Q: The target is Coil containing protein, from unclassified Zobellviridae, possibly just one domain of it: MTNKVLVSITVGTQEVLDSYGDAYLDSVTNSVILEMTDTWGGASLVCVHGGYMHDDGTFIEEPSHRFEVMVDGTESNLQALRDWAAVVADLYEQVCVLYTEQVLQVGVLINRK

The starting binder is a nanobody, numbered sequentially along its chain: QVQLQESGGGLVQAGGSLRLSCAASERSAFSKAAGWFRQAPGREREFLAQIDSRGDSTYYAESVKDRTTISRDNAKNTVYLEMNNLNADDTGIYFCAASEFYVVSKQRYYDYWGQGTQVTVSS

Co-folded model of the target and the binder:
């Protein structure tokens, strides 16, 4: 038995918005959510706004989408999600995405009474 | 094995319409996404339209969205493309494709492809 891991993939949305508009962004975002739901059982979208510094010292501020999913922390799942993160970068026309893994002490669904 | 077969191509007069069909050998072929692409002589394959498994989510290339409709008939395991107001630039081979993923517009994510059907628009 392995711990649950919360995986998040954060990707900038400004390039897609500027190049293709809202309809394309919505379509890509829906595709990402549907694929993660089918493959790993769920996906949460958090819309964020962040700032970061380019290697050349330029400050970048942009809207981003963060996709989150809780999975069993097997090497197979985590490698598949890392590979998927690269696909997400490609779909959003980004050079890279922020990929994080957070090992959870507990990650369960609790049924209603 | 998934096999896709396009039909409905041929010679069309400018200003006319086309209606293409794509039948799949297995119901699972269109379980997630289906799309239409075309390839004009001497050009790269171009995305036209995509529809997901629910039939509610469609996406169209900007260049054709005002005159193009993608639809599906789950009972016949078939996806359709209708395009109106054709011109000579619409001449090419039209391809049906299906994906095991929900994708938008990128042909590299489509897993299954038909052989294509020729559409020729005469002036």
């Amino acid at each position: 038995m392995t711990n649950k891991v919360l995986v998040s993939i954060t990707v900038g949305t400004q390039e897609v918005l500027d190049s293709y508009g809202d309809a394309y962004l919505d379509s890509v975002t829906n595709s990402v959510i549907l694929e993660m739901t089918d493959t790993w059982g769920g996906a949460s979208l958090v819309c964020v706004h962040g700032g970061y510094m380019h290697d050349d010292g330029t400050f970048i501020e942009e809207p981003s989408h963060r996709f989150e999913v809780m999975v069993d922390g097997t090497e197979s799942n985590l490698q598949a999600l890392r590979d998927w993160a690269a696909v997400v970068a490609d779909l959003y026309e980004q050079v890279c995405v922020l990929y994080t893994e957070q090992v959870l002490q507990v990650g369960v669904l609790i049924n209603r009474k | 094995q998934v096999q896709l077969q396009e039909s409905g191509g041929g010679l069309v007069q400018a200003g006319g319409s086309l209606r293409l069909s794509c039948a799949a050998s297995e119901r699972s072929a269109f379980s997630k996404a289906a799309g239409w692409f075309r390839q004009a002589p001497g050009r790269e394959r171009e995305f036209l339209a995509q529809i997901d498994s629910r039939g509610d989510s469609t996406y169209y290339a900007e260049s054709v969205k005002d005159r193009t409709t993608i639809s599906r008939d789950n009972a016949k395991n078939t996806v359709y493309l209708e395009m109106n107001n054709l011109n000579a630039d619409d001449t090419g081979i039209y391809f049906c494709a299906a994906s095991e993923f929900y994708v938008v517009s990128k042909q590299r994510y489509y897993d299954y492809w038909g052989q294509g059907t020729q559409v020729t628009v005469s002036s």

A: All structures and binding outcomes here are predictions, with no measured affinities behind them.

Q: The starting design is the baseline, and it has no reliable pose to read contacts from. What do G55->D in CDR2 and S105->I in CDR3 do?

A: The mutant comes out about level in the prediction, so the baseline stays. I105 lies against target Y20 and Y24, a reasonable setting for a hydrophobic side chain, while D55 finds no lasting partner.

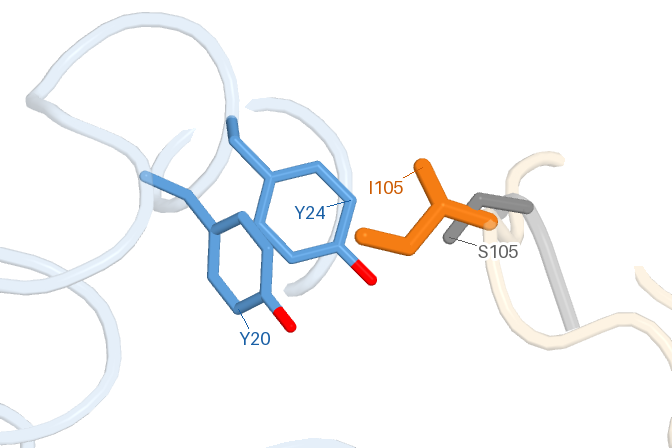
Binder S105->I beside target Y20 and Y24, with the old side chain gray, the new one orange and target residues blue. Throughout, dashed lines are the polar contacts of just the one model drawn; the text counts only contacts that most of the models share.

Q: What about S57->F in CDR2 with V103->K in CDR3, again without known contacts?

A: Predicted binding is weaker. The mutant has no dependable pose either, so contacts cannot explain why.

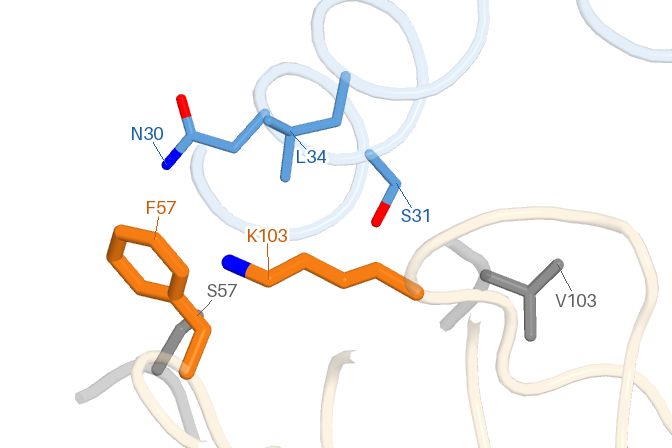
Binder V103->K and S57->F with target N30, S31 and L34.

Q: And S105->I paired with R108->K, both in CDR3 of the still unplaced baseline?

A: This comes out ahead in the prediction and becomes the baseline. I105 rests on target Y24, and K108 forms a salt bridge with target D90. A hydrophobic contact and a charge pair may together anchor the loop, though neither substitution is tested alone.

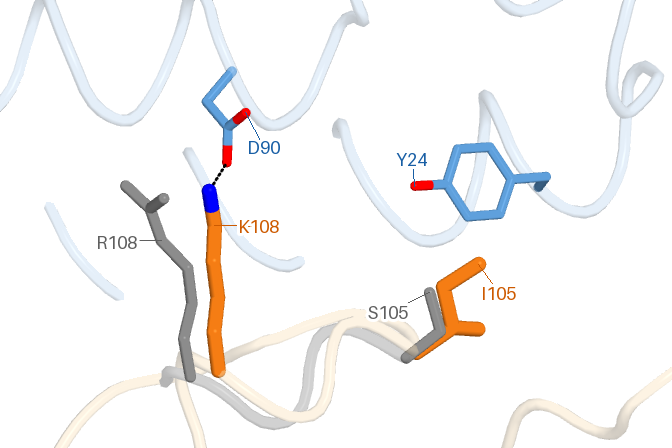
Binder S105->I and R108->K with target Y24 and D90.

Q: In CDR3, Y102 lies against target S31, L34, E35 and D38, with a backbone hydrogen bond to E35. Y109 covers target V87, D90 and L91 and hydrogen-bonds to D90. What follows from Y102->N and Y109->K?

A: The mutant is predicted to bind much more weakly, and no clear pose survives. Two broad rings are gone, and a small amide and a flexible cation probably cannot cover the same surface.

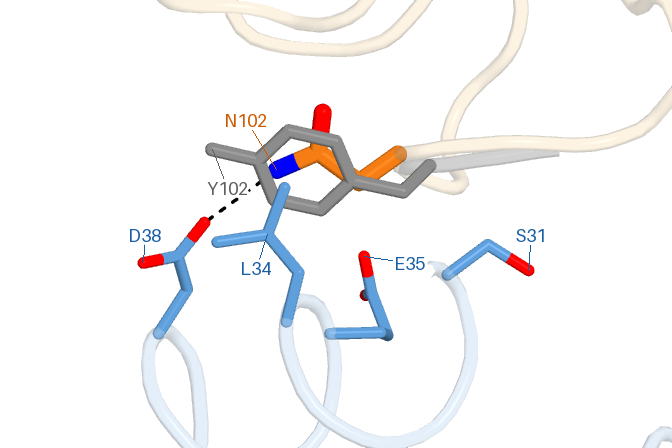
Binder Y102->N with target S31, L34, E35 and D38.

Q: D52 in CDR2 only grazes target L34, and K108 pairs with target D90. How do D52->S and K108->R fare?

A: They fall behind in the prediction. S52 still grazes L34 and R108 keeps the salt bridge, but binder Y109 stops packing against D90. The bulkier arginine might disturb its neighbor, though the serine could also be responsible.

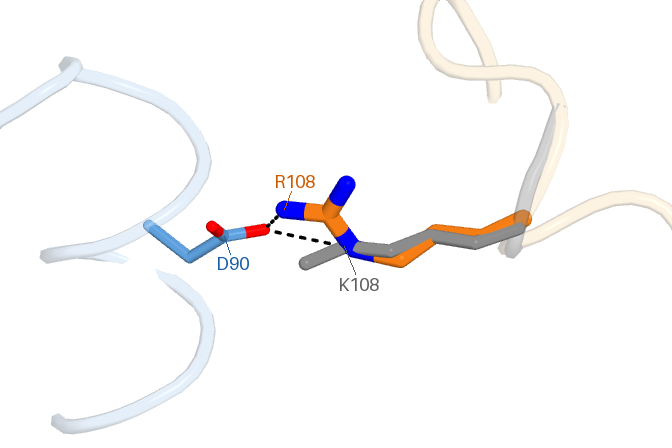
Binder K108->R with target D90.

Q: R54 in CDR2 touches target L34 and forms a salt bridge with target D38, both of which Y102 also touches. What about R54->N with Y102->H?

A: Weaker binding is predicted, and the pose shifts. N54 makes no lasting contact. H102 keeps target S31, L34 and E35 and hydrogen-bonds to D38, but loses the backbone bond to E35. Binder F101 gains target V87 and V103 gains a backbone bond to target S31, while Y59 leaves target S27. The smaller ring and lost salt bridge are both plausible costs.

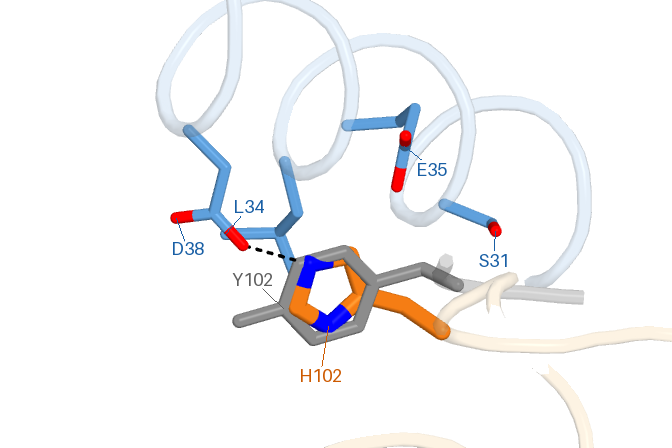
Binder Y102->H with target S31, L34, E35 and D38.

Q: K108 and Y109 both engage target D90, and Y109 also covers target V87 and L91. What happens with K108->P and Y109->L?

A: The prediction puts this far behind, without a reliable pose. Proline removes the charge and restricts the backbone, while leucine lacks tyrosine's hydroxyl, so both polar links to D90 are presumably lost.

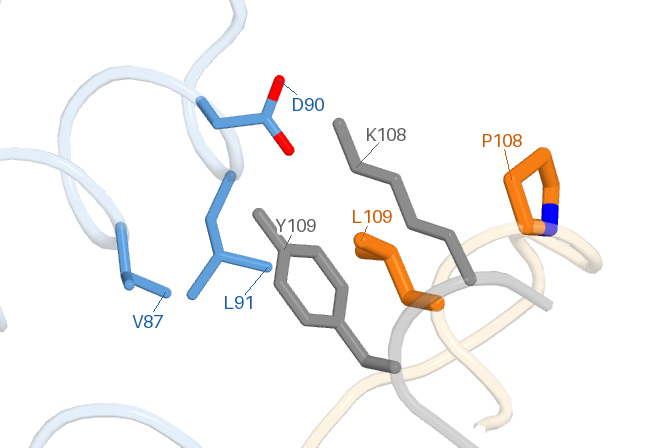
Binder Y109->L and K108->P with target V87, D90 and L91.

Q: In CDR3, V104 sits on target Y24, S27 and V28, and I105 on Y24. K106 forms salt bridges with target D90 and E93 and hydrogen-bonds to the D90 backbone. What of V104->M, I105->L and K106->H?

A: Predicted binding drops sharply, and the pose becomes uncertain. Histidine is shorter than lysine and mostly neutral, so it probably cannot bridge both acids. The two hydrophobic swaps change shape and may contribute too.

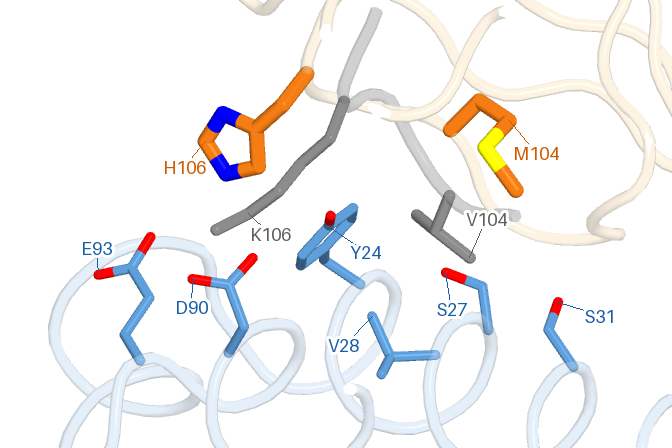
Binder V104->M and K106->H with target Y24, S27, V28, S31, D90 and E93.

Q: R54 has its contacts with target L34 and D38, and F101 in CDR3 lies against target E35 and W84. What do R54->V and F101->L give?

A: The mutant is predicted to bind more tightly and becomes the baseline. V54 only brushes target N30 and L34, while L101 keeps E35 and W84. Binder K106 adds packing against target D90, and Y59 loses target S27. The contacts do not clearly explain the gain, but the D38 salt bridge appears dispensable.

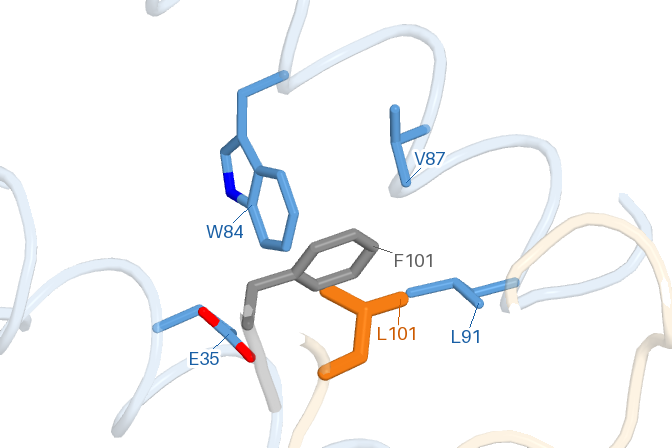
Binder F101->L with target E35, W84, V87 and L91.

Q: L101 touches target E35 and W84, and K108 pairs with target D90. Y102 spans target S31, L34 and E35, hydrogen-bonding to E35 and D38. How about L101->V, Y102->S and K108->R?

A: It lands far behind in the prediction, with no trustworthy pose. Shrinking two adjacent side chains likely leaves that surface poorly covered, and the arginine's share is unknown.

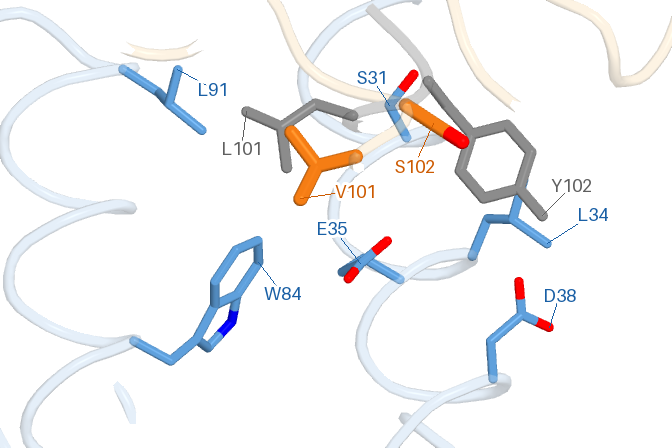
Binder Y102->S and L101->V with target S31, L34, E35, D38, W84 and L91.

Q: Y59 in CDR2 rests on target Y24. V103 touches target Y24, S27 and S31, with a backbone hydrogen bond to S31. What about Y59->L and V103->H?

A: The pair is predicted to bind more weakly. L59 touches Y24 and S27, but H103 lies against target N30 and S31, giving up Y24, S27 and the backbone bond. A polar ring may suit the surface around Y24 less well than a hydrophobic group.

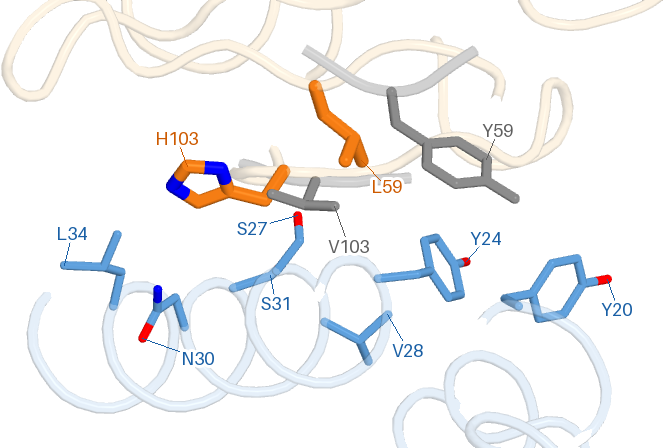
Binder V103->H and Y59->L with target Y20, Y24, S27, V28, N30, S31 and L34.

Q: With Y59 on target Y24 and Y102 bonded to target E35 and D38, what do Y59->I and Y102->D do?

A: Much weaker binding is predicted, and no pose is convincing. Aspartate removes the ring and would bring a negative charge near two acids, a likely source of repulsion. The isoleucine's effect cannot be separated out.

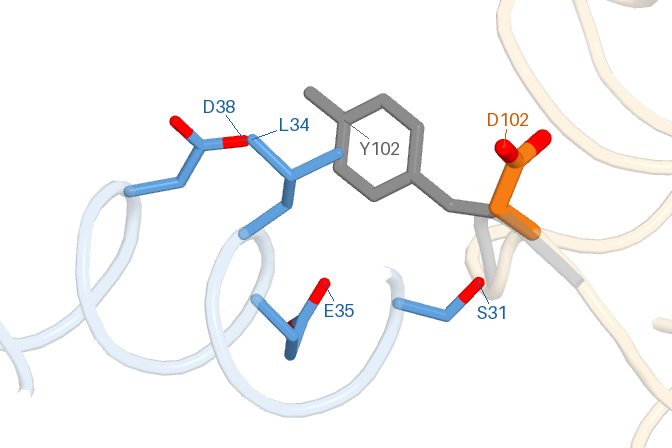
Binder Y102->D with target S31, L34, E35 and D38.

Q: I105 lies against target Y20 and Y24, while Y102 spans target S31, L34 and E35. And if they change to Y102->S and I105->K?

A: The mutant trails by a wide margin in the prediction and lacks a settled pose. Serine probably covers too little, and lysine puts a charge where a hydrophobic side chain meets two rings.

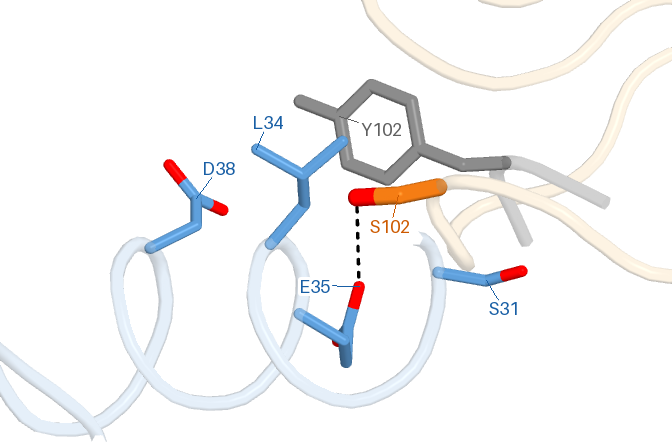
Binder Y102->S with target S31, L34, E35 and D38.

Q: E100 in CDR3 just skims target E35, and Y109 holds target V87, D90 and L91. What comes of E100->I with Y109->H?

A: Predicted binding is far weaker, with no reliable pose. Histidine may be too small and polar to cover V87 and L91 while reaching D90. E100 could also matter in ways its slight contact does not reveal.

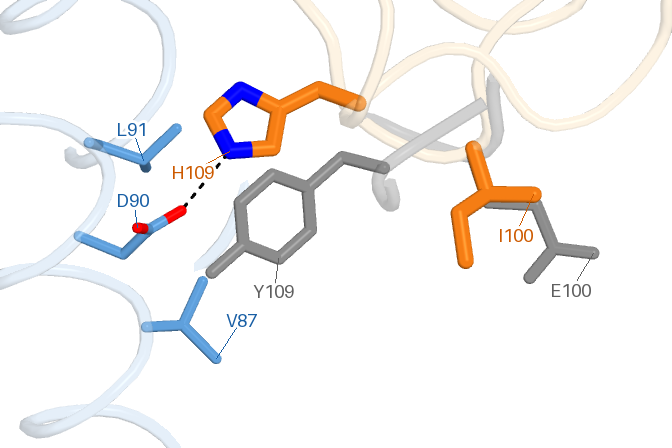
Binder Y109->H and E100->I with target V87, D90 and L91.

Q: D52 and G55 in CDR2 have no stable target contacts, while V103 touches target Y24, S27 and S31. What about D52->I, G55->D and V103->F?

A: This comes out far ahead in the prediction and becomes the baseline. F103 lies against target Y24, S27 and V28 and keeps the backbone bond to S31, while binder V104 gains target L91. I52 and D55 make no lasting contact. A large nonpolar ring filling this patch is the likeliest explanation, though it is not isolated.

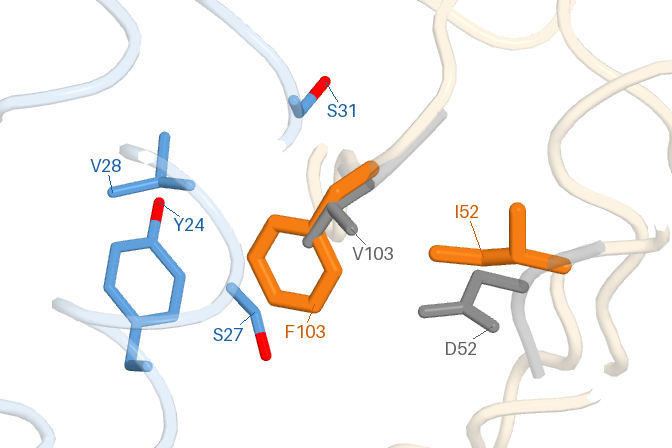
Binder V103->F and D52->I with target Y24, S27, V28 and S31.

Q: Y102 covers target S31, L34, E35 and D38, F103 covers target Y24, S27 and V28, and I105 meets target Y20 and Y24. How do Y102->H, F103->S and I105->H compare?

A: They are predicted to bind much more weakly. H102 loses S31 and the hydrogen bond to D38, S103 merely grazes S31, and H105 keeps Y24 and bonds to S27 but loses Y20. Binder I52 and Y59 pick up target L34 and S27, respectively, which apparently cannot offset the lost hydrophobic coverage.

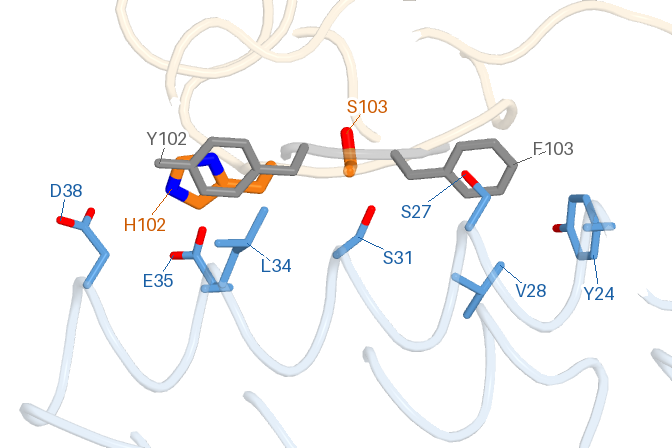
Binder Y102->H and F103->S with target Y24, S27, V28, S31, L34, E35 and D38.

Q: Binder S28 in CDR1 has no regular partner, and F103 sits on target Y24, S27 and V28. What about S28->T with F103->V?

A: The mutant comes out behind in the prediction, in a shifted pose. T28 stays unengaged, and V103 moves to target S31, V32, W84 and L91. Despite new contacts elsewhere, binder L101 loses W84, V104 loses L91 and Y102 loses its bond to target D38. The phenylalanine may hold its neighbors in place.

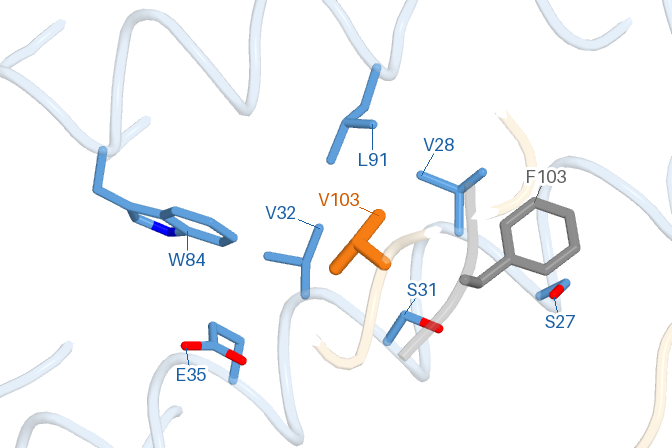
Binder F103->V with target S27, V28, S31, V32, E35, W84 and L91.

Q: Binder S31 in CDR1 and D56 in CDR2 also lack steady contacts, unlike F103 on its patch. What do S31->K, D56->G and F103->V give?

A: Predicted binding weakens, and the pose shifts again. K31 and G56 find no partner, and V103 only brushes target S31. Binder D55 gains a hydrogen bond to target N30, but L101, Y102 and V104 suffer the same losses as before. The repeated pattern strengthens the case for phenylalanine.

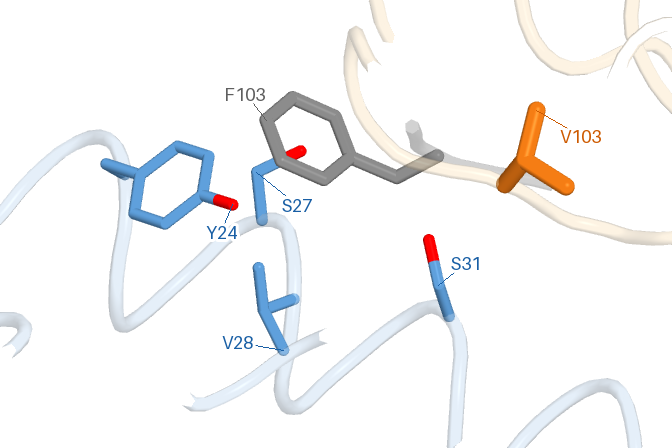
Binder F103->V with target Y24, S27, V28 and S31.

Q: In CDR2, V54 now has no lasting contact, and Y59 rests on target A23 and Y24. What happens with V54->E and Y59->P?

A: The prediction places it far behind. E54 touches target L34, but P59 loses contact altogether. Proline removes the ring and may distort the backbone, while glutamate may sit unfavorably near target D38.

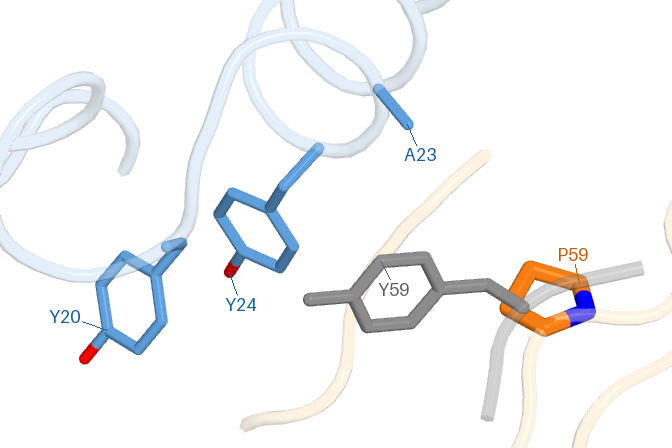
Binder Y59->P with target Y20, A23 and Y24.

Q: Which design is best overall?

A: The baseline carrying D52->I, R54->V, G55->D, F101->L, V103->F, S105->I and R108->K. It is predicted to bind far more tightly than the start, with moderate confidence in its interface.

Its sequence is: QVQLQESGGGLVQAGGSLRLSCAASERSAFSKAAGWFRQAPGREREFLAQIISVDDSTYYAESVKDRTTISRDNAKNTVYLEMNNLNADDTGIYFCAASELYFVIKQKYYDYWGQGTQVTVSS

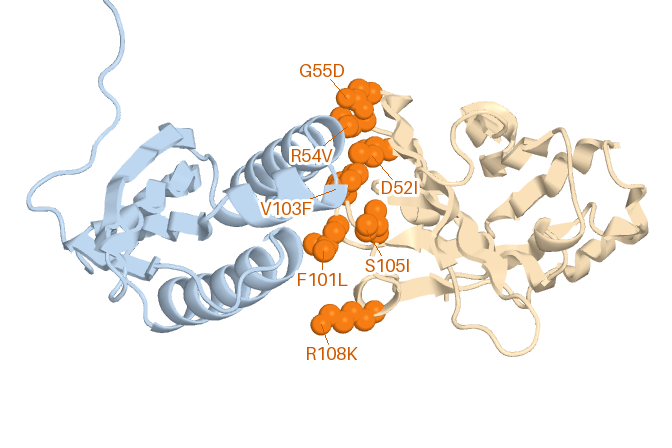
The final complex, with the target pale blue, the binder pale orange and side chains that differ from the start as orange spheres.

Q: What does this target want from a binder?

A: The predictions favor a CDR3 that lays hydrophobic side chains across the target's helices and meets its acids with lysines and tyrosine hydroxyls. Binder F103 and I105, helped by Y59, cover the patch around target Y20, Y24 and V28, while L101 and V104 meet target W84 and L91. Tyrosine is favored at binder 102 and 109, where it both packs and hydrogen-bonds, to target D38 and D90 respectively. Binder K106 and K108 pair with target D90, K106 also with E93, and K32 in CDR1 with E35.

The predictions disfavor replacing either CDR3 tyrosine, small or polar residues at binder 103, charge at 105, loss of the lysines, and proline at 59 or 108. These substitutions all come in combinations, so the overall pattern is firmer than any single attribution.